The starting design was an antibody Fv whose heavy chain (HC) and light chain (LC) were set against a largely helical surface of a bacterial carrier domain-containing protein. All structures were computed, and every change in binding reflects a prediction rather than a measurement. Numbering is sequential along each chain.

Target: MEKDKIQACVIQSILSVKKDLSRGDIQLESSFIEDLNFDSMGLVQLAGALEKNFNRSLPISEWVQANQETGLKVSSLITFLKVHNP

Starting design: VH: EVQLVESGGGVVQPGRSLRLSCAASGFTSSDSLSHWVRQAPGKGLEWVAVILSDGSIKYYADSVKGRFTISRDNSKSTLYLQMNNLRAEDTAVYYCARTDGTGRRSGRGSDIKFEYWGQGTLVTVSS VL: QSVLTQPPSVSAAPGQKVTISCSGSSSIIGLFAFSWYQQLPGTAPKLLIYDNNKRPSGIPDRFSGSKSGTSATLGITGLQTGDEADYYCGTFDLLSMGIVFGGGTKLTVL

A model of the two together, with the target as the first chain:
């Protein structure tokens, strides 16, 4: 999947979970927790939406572990998915 | 009005299987996380598994991964835990519990709360 | 697994105050709010505090909660003999996508 398609898929997954957001509210440097206000339900729902769109299990715990010090950001998820979806 | 009732516990030998059920009633929320939580005799609470209300995503504690399967039948408002290859350390009271969540805005992160709990069902795994 | 560490027991006389600590072992634990559960002998757990410091309907205001970094504290004032129970903290664990509980604290009212 091309990088532009991966980014669009992530943004669509975010919007499907966070009905109070618009596309303009989502920046590449947005933190899922601090900026986009994902709670535990929202994060589980996001994982489900991503796995549906990529049609496979995604190793979310590896993304979290790799990025916990730099923050869980939209850009870091896109980068992670690009590496794990050649 | 809200009620969770577990059933299906019993005494089984190691290596055997058992299926737990949790009947839910009185809920009106469109989204939820349903959980199994267990408590070994004289011990603390241990989270076991979670399923999203539409069944689309499931997660398990490492201690049960590959052996237990959480599922639900929304037409019967029932949550299930299929427990295979049971071990002595799986002996516990098993609770179903539910967290109602939404896309609600809160500050940093969101709360986790098990607002609704069943009475529990005892599973004993012994020779 | 001591992701959330609680003292095994605390005690105090009726009318006194106690605090129960819950210490998280990693920065991931500090990302989400804490909840507290009371378990009276022979019963299912009951939600006592959610979102760090909020009480469900029916929980008296002598129960309070707070969070600092990766740690949470339950406060109980005006202790009553009916408060003898086990108390558990819990929070969302992003690595398992599930819940982690502390080991529990047995409160004895002398």
């Amino acid at each position: 999947m091309e990088k532009d398609k991966i980014q669009a898929c992530v943004i669509q997954s975010i919007l499907s979970v966070k009905k109070d957001l618009s596309r303009g509210d989502i920046q590449l440097e947005s933190s899922f927790i601090e900026d986009l206000n994902f709670d535990s339900m929202g994060l589980v729902q996001l994982a489900g939406a991503l796995e549906k769109n990529f049609n496979r299990s995604l190793p979310i715990s590896e993304w979290v572990q790799a990025n916990q010090e730099t923050g869980l950001k939209v850009s870091s998820l896109i980068t992670f998915l690009k590496v794990h979806n050649p | 009005e809200v009620q969770l009732v577990e059933s299906g516990g019993g005494v089984v030998q190691p290596g055997r299987s058992l299926r737990l059920s949790c009947a839910a009633s009185g809920f009106t929320s469109s989204d939820s996380l349903s959980h199994w939580v267990r408590q070994a005799p004289g011990k603390g609470l241990e989270w076991v598994a979670v399923i999203l209300s539409d069944g689309s995503i499931k997660y398990y504690a490492d201690s049960v991964k590959g052996r237990f399967t959480i599922s639900r039948d929304n037409s019967k408002s029932t949550l299930y835990l299929q427990m295979n290859n049971l071990r002595a350390e799986d002996t516990a009271v098993y609770y179903c519990a539910r967290t109602d969540g939404t896309g609600r805005r809160s500050g940093r992160g969101s709360d986790i709360k098990f607002e609704y709990w069943g009475q529990g069902t005892l599973v004993t795994v012994s020779s | 697994q001591s992701v959330l560490t609680q003292p095994p027991s605390v005690s105090a006389a009726p009318g006194q105050k106690v605090t129960i600590s819950c210490s998280g072992s990693s920065s991931i634990i500090g990302l989400f709010a804490f909840s507290w559960y009371q378990q009276l002998p022979g019963t299912a757990p009951k939600l006592l505090i959610y979102d760090n410091n909020k009480r469900p309907s029916g929980i008296p205001d002598r129960f309070s909660g707070s969070k600092s970094g990766t740690s949470a504290t339950l406060g109980i004032t005006g202790l009553q003999t009916g408060d003898e129970a086990d108390y558990y903290c819990g929070t969302f664990d992003l690595l398992s996508m599930g819940i982690v509980f502390g080991g529990g604290t047995k409160l004895t009212v002398l």

HC Leu33, Leu52, Ile57 and Ile112 lined the target helix beginning at Ser40, while HC Arg105 and Arg108 reached target Asp20 and Glu34. LC Phe32, Phe92, Leu94 and Met97 gathered around target Leu43 and Val44, and LC Ile28, Leu31 and Leu95 extended the interface to target Gln68, Ile33 and Gln65.

## Round 1: HC 101, HC 109 and LC 95

With HC p.Gly101Tyr, HC p.Gly109Met and LC p.Leu95Gln, the predicted association with the target deteriorated. HC Tyr101 settled against target Met41 and HC Met109 only grazed target Ile33, while LC Gln95 loosened the leucine's contact with target Val64 and Gln65. That lost packing may have mattered, but the edits were not tested separately.

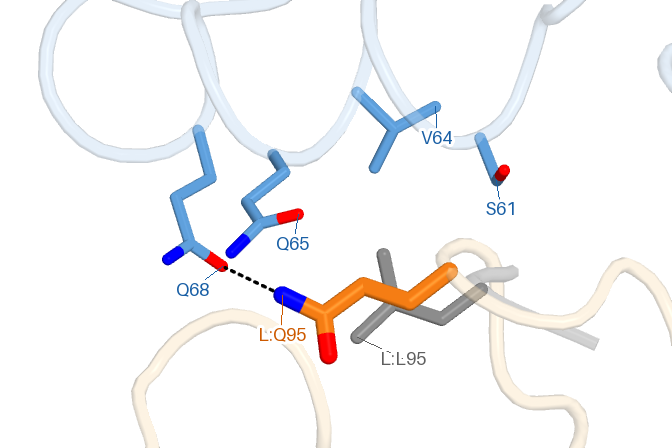
LC p.Leu95Gln near target Ser61, Val64, Gln65 and Gln68, with the old side chain gray, the new one orange and target residues blue. These views use one predicted model apiece and draw its polar contacts as dashes; some don't hold up in repeat predictions, and the text doesn't count them.

## Round 2: LC 97

Here LC p.Met97Val lowered predicted binding. Methionine in this CDR-L3 position had rested against target Leu43 and Val44, whereas valine only brushed Val44. The shorter side chain probably could not reach far enough into this hydrophobic patch.

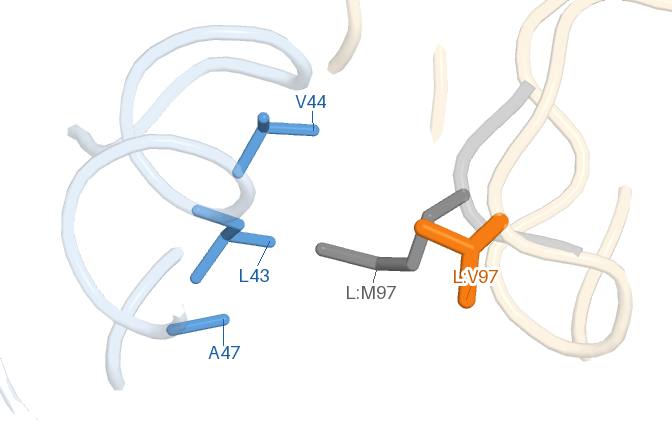
LC p.Met97Val beside target Leu43, Val44 and Ala47.

## Round 3: HC 108

The HC p.Arg108Leu variant's computed affinity decreased. Arginine had lain against target Glu34, but leucine made only glancing contact with target Asp39 and Gly42. A long, positively charged side chain may suit this acidic neighbourhood better, although no salt bridge had been seen.

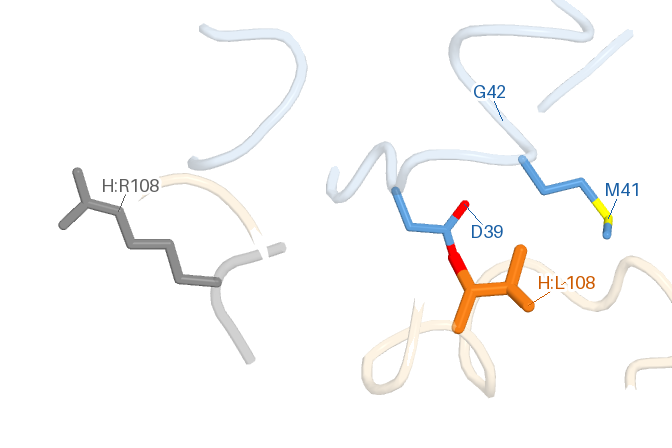
HC p.Arg108Leu near target Asp39, Met41 and Gly42, with the old binder overlaid on the new pose.

## Round 4: LC 32

With LC p.Phe32Glu, the design was predicted to rank far below the running best as a binder. The CDR-L1 phenylalanine had covered target Ile33, Asp39 and Leu43, and the variant could not be placed reliably. Glutamate presumably removed hydrophobic cover while bringing a repelling charge toward target Asp39.

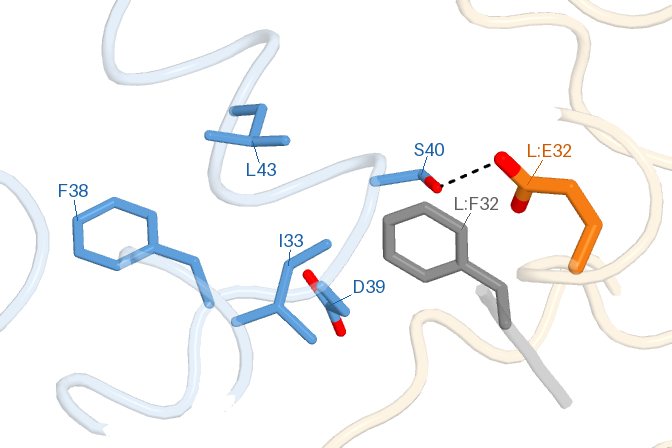
LC p.Phe32Glu with target Ile33, Asp39 and Leu43.

## Round 5: HC 110

When introduced into this binder, HC p.Ser110Gly improved predicted binding, and the variant became the running best. Serine had only skimmed target Asp39 and Ser40, whereas the glycine backbone hydrogen-bonded to Asp39. HC Asp111 also gained hydrogen bonds to target Ser40, and HC Ile112 met target Met41. Glycine's flexibility may have helped CDR-H3 settle against the start of the helix.

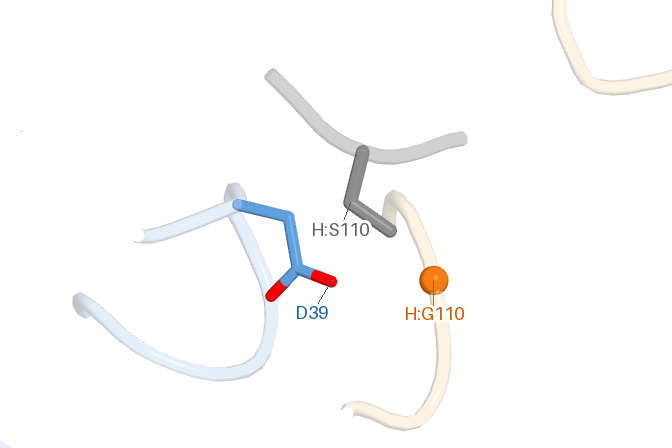
HC p.Ser110Gly beside target Asp39, with the old binder overlaid on the new pose.

## Round 6: LC 97

LC p.Met97Arg appeared to impair modelled binding severely. Arginine traded contact with target Val44 for a salt bridge with target Glu51, but the binder shifted and HC Gly110 lost its bond to target Asp39. The new ion pair evidently did not compensate for placing a charge at a hydrophobic patch.

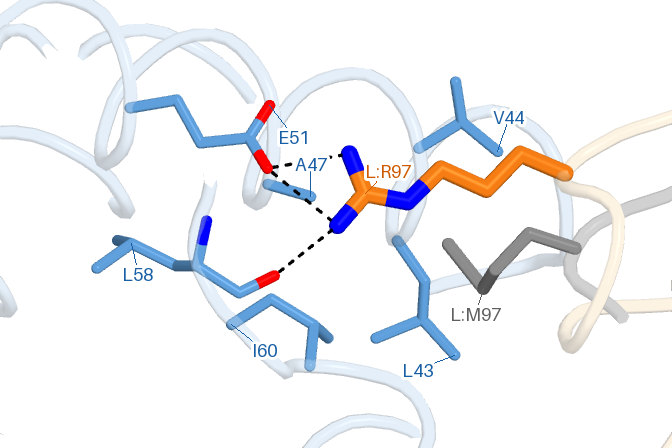
LC p.Met97Arg with target Leu43, Val44, Ala47 and Glu51.

## Round 7: HC 111, HC 112 and LC 92

With HC p.Asp111Ser, HC p.Ile112Val and LC p.Phe92Trp, the predicted association deteriorated sharply. Both smaller HC residues gave up their hydrogen bonds to target Ser40, and HC Val112 no longer reached target Met41. LC Trp92 kept the phenylalanine's contacts with target Ser40 and Val44. This points to loosening of CDR-H3, without isolating any edit.

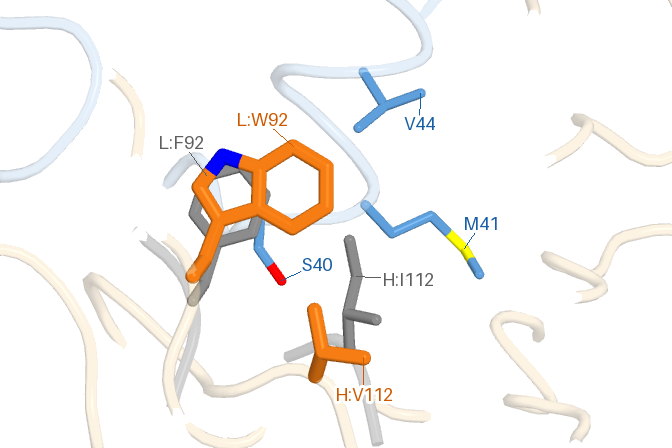
HC p.Ile112Val and LC p.Phe92Trp around target Ser40, Met41 and Val44.

## Round 8: HC 52, HC 109 and LC 97

Here HC p.Leu52Met, HC p.Gly109His and LC p.Met97Phe together raised predicted binding, and all were carried forward. HC Met52 kept the contact with target Gln45, and HC His109, like the glycine, only brushed target Asp39. LC Phe97 spread beyond target Val44 to Leu43, Ala47, Ile60 and Ser61. A broad ring filling the space between helices is a plausible explanation, though the gain belongs to the combination.

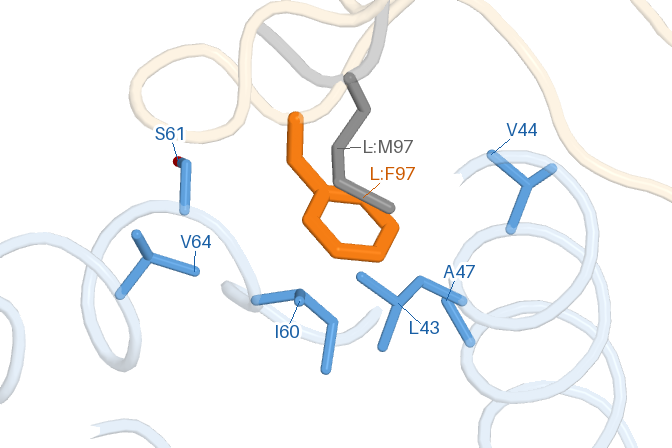
LC p.Met97Phe among target Leu43, Val44, Ala47, Ile60, Ser61 and Val64.

## Round 9: HC 112

The HC p.Ile112Met variant's predicted affinity decreased. Isoleucine had contacted target Met41, and methionine added Ser40 and Val44, with a backbone hydrogen bond to Ser40. However, the bond from HC Ser56 to target Lys52 and the salt bridge from HC Lys65 to target Glu51 disappeared, so the local gain may have cost fit elsewhere.

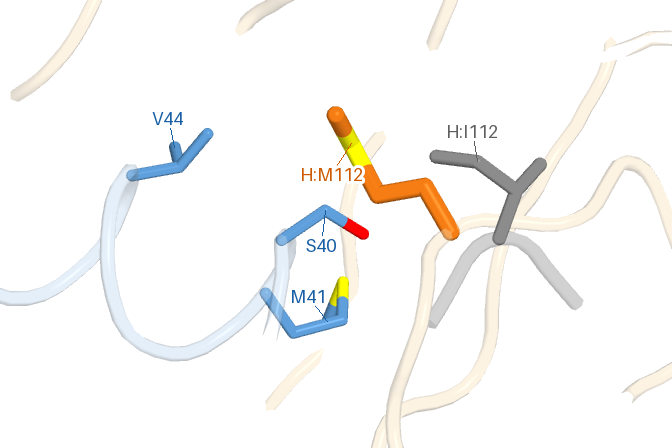
HC p.Ile112Met with target Ser40, Met41 and Val44.

## Round 10: HC 110

With the reversion HC p.Gly110Ser, the design was expected to rank alongside the running best as a binder, and glycine was retained. Serine lost the backbone hydrogen bonds to target Asp39 and Met41, and HC Asp111 lost its bond to the target Ser40 backbone. These losses do not explain the unchanged outcome; glycine's earlier advantage apparently depended on the surrounding sequence.

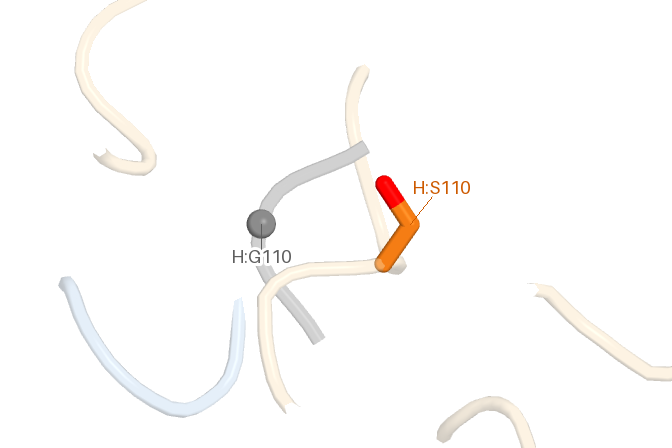
HC p.Gly110Ser, with the old binder overlaid on the new pose and no target residue near enough to draw.

## Round 11: HC 33, HC 110 and LC 92

When introduced together, HC p.Leu33Arg, HC p.Gly110Asn and LC p.Phe92Asp greatly impaired predicted binding, and the binder moved on the target. HC Arg33 stayed against target Met41 and formed a salt bridge with target Asp39, but HC Asn110 lacked the glycine's backbone bonds. LC Asp92 hydrogen-bonded to target Ser40, yet abandoned Val44 and sat near the like charge of Asp39. Any of these edits could have contributed.

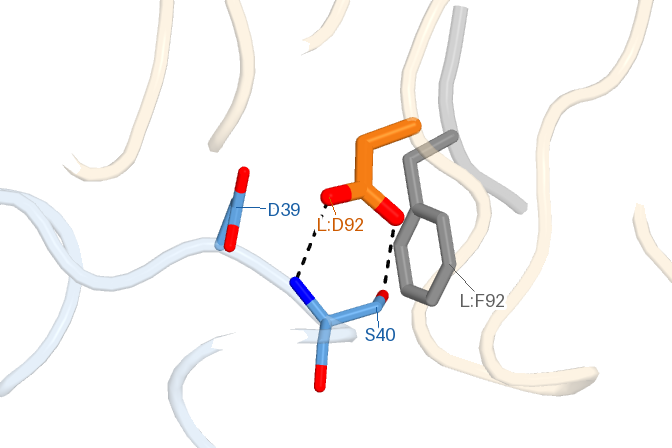
LC p.Phe92Asp near target Asp39 and Ser40, with the old binder overlaid on the new pose.

## Round 12: LC 94

LC p.Leu94Ala appeared to impair computed binding. Leucine had spanned target Val64 and Leu72, whereas alanine reached only Val64, and HC Tyr59 also slipped from target Ala47 and Glu51. A methyl group was probably too small to cover this nonpolar surface.

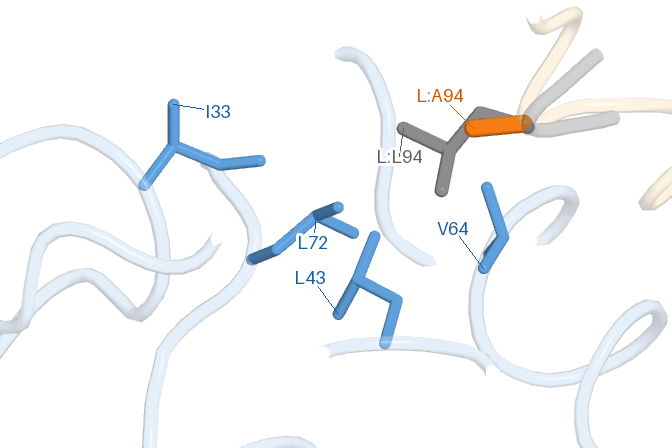
LC p.Leu94Ala with target Ile33, Leu43, Val64 and Leu72.

## Round 13: HC 106, HC 111 and LC 32

With HC p.Ser106Pro, HC p.Asp111Asn and LC p.Phe32Asn, the predicted association deteriorated greatly, and no dependable arrangement emerged. HC Ser106 had been peripheral, but HC Asp111 had bonded to target Ser40, and LC Phe32 had covered target Ile33, Asp39, Ser40 and Leu43. Loss of the ring would agree with round 4, although the other edits may share responsibility.

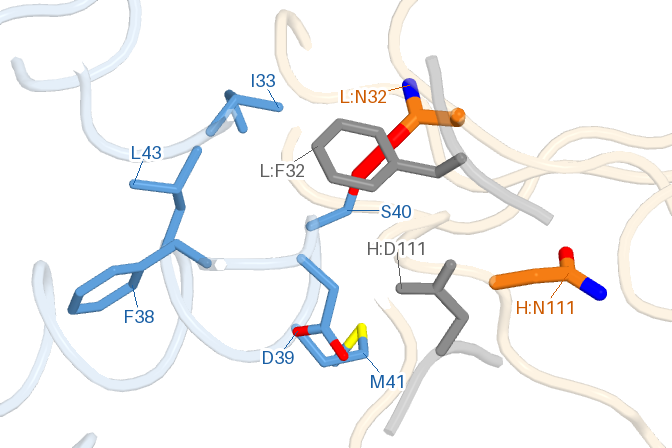
LC p.Phe32Asn and HC p.Asp111Asn with target Ile33, Asp39, Ser40 and Leu43.

## Round 14: HC 110

Here HC p.Gly110Pro lowered predicted binding markedly. Backbone bonds to target Asp39 and Met41 gave way to faint contact, and HC Lys65 lost its salt bridge with target Glu51. Because serine had shed the same backbone bonds without penalty, proline's rigid ring more likely did harm by constraining the loop.

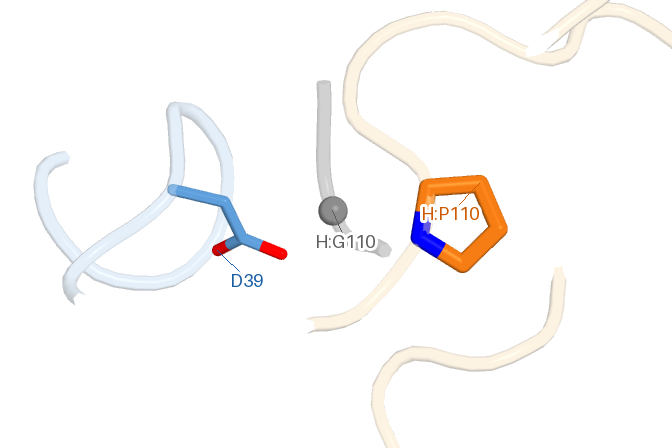
HC p.Gly110Pro beside target Asp39, with the old binder overlaid on the new pose.

## Round 15: LC 28

The LC p.Ile28His variant's predicted affinity increased, making it the running best. Isoleucine had simply leaned on target Gln68, whereas histidine hydrogen-bonded to it. LC Phe97 also exchanged target Val44 for Val64. A polar ring probably complements the glutamine amide better than a hydrocarbon does.

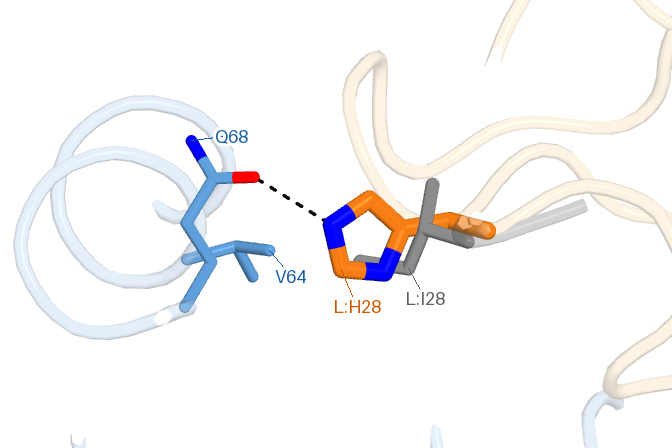
LC p.Ile28His with target Val64 and Gln68.

## Round 16: HC 112

With HC p.Ile112Met in this new background, the design was predicted to rank far below the running best as a binder. Isoleucine had lightly touched target Ser40 and Met41, and methionine grazed only Ser40. HC Gly107 lost its backbone bond to target Lys18, and HC His109 lost its hold on target Val17. As in round 9, the cost seemed to arise elsewhere, suggesting that isoleucine helped position CDR-H3.

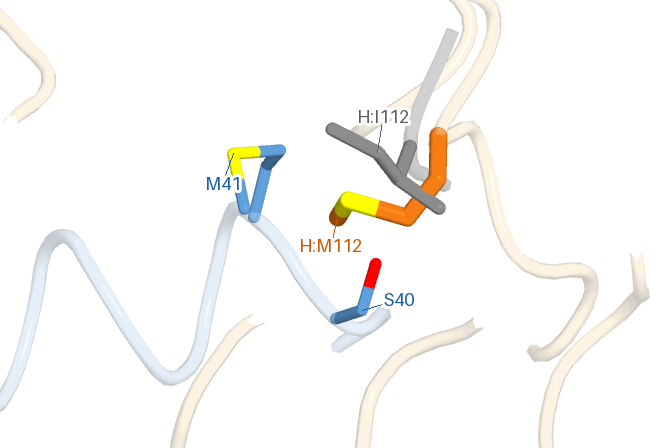
HC p.Ile112Met near target Ser40 and Met41.

## The resulting design

The best design overall came from round 15 and carried HC p.Leu52Met, p.Gly109His and p.Ser110Gly with LC p.Ile28His and p.Met97Phe. It was predicted to bind far better than the starting design, through a confidently modelled interface in which HC His109 now hydrogen-bonded to target Val17, Asp39 and Gln45.

Final design: VH: EVQLVESGGGVVQPGRSLRLSCAASGFTSSDSLSHWVRQAPGKGLEWVAVIMSDGSIKYYADSVKGRFTISRDNSKSTLYLQMNNLRAEDTAVYYCARTDGTGRRSGRHGDIKFEYWGQGTLVTVSS VL: QSVLTQPPSVSAAPGQKVTISCSGSSSHIGLFAFSWYQQLPGTAPKLLIYDNNKRPSGIPDRFSGSKSGTSATLGITGLQTGDEADYYCGTFDLLSFGIVFGGGTKLTVL

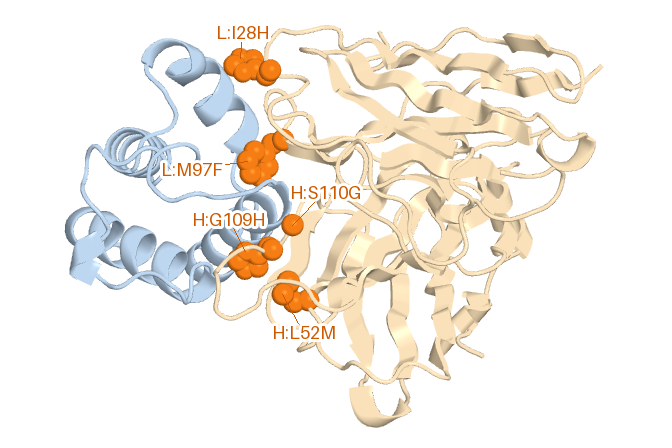
The whole final complex, with the target pale blue, the binder pale orange and side chains that differ from the start as orange spheres.

The predictions favored substantial hydrophobic side chains around target Ile33, Leu43, Val44, Ile60, Val64 and Leu72: phenylalanine at LC 32 and leucine at LC 94, supported by single edits, and phenylalanine at LC 92 and 97, supported less directly. Toward target Gln68, they favored a hydrogen-bonding histidine at LC 28. Around target Asp39, Ser40 and Met41, they favored a CDR-H3 with arginine at HC 108, glycine or, in the later background, serine at HC 110, and isoleucine at HC 112. HC His109 and Asp111 supplied hydrogen bonds but were never varied alone.

The changes to avoid, by these predictions, were shortening LC 94 or 97, placing charge in the hydrophobic LC contacts, and introducing proline at HC 110 or methionine at HC 112. New salt bridges did not rescue variants in which the binder shifted on the target.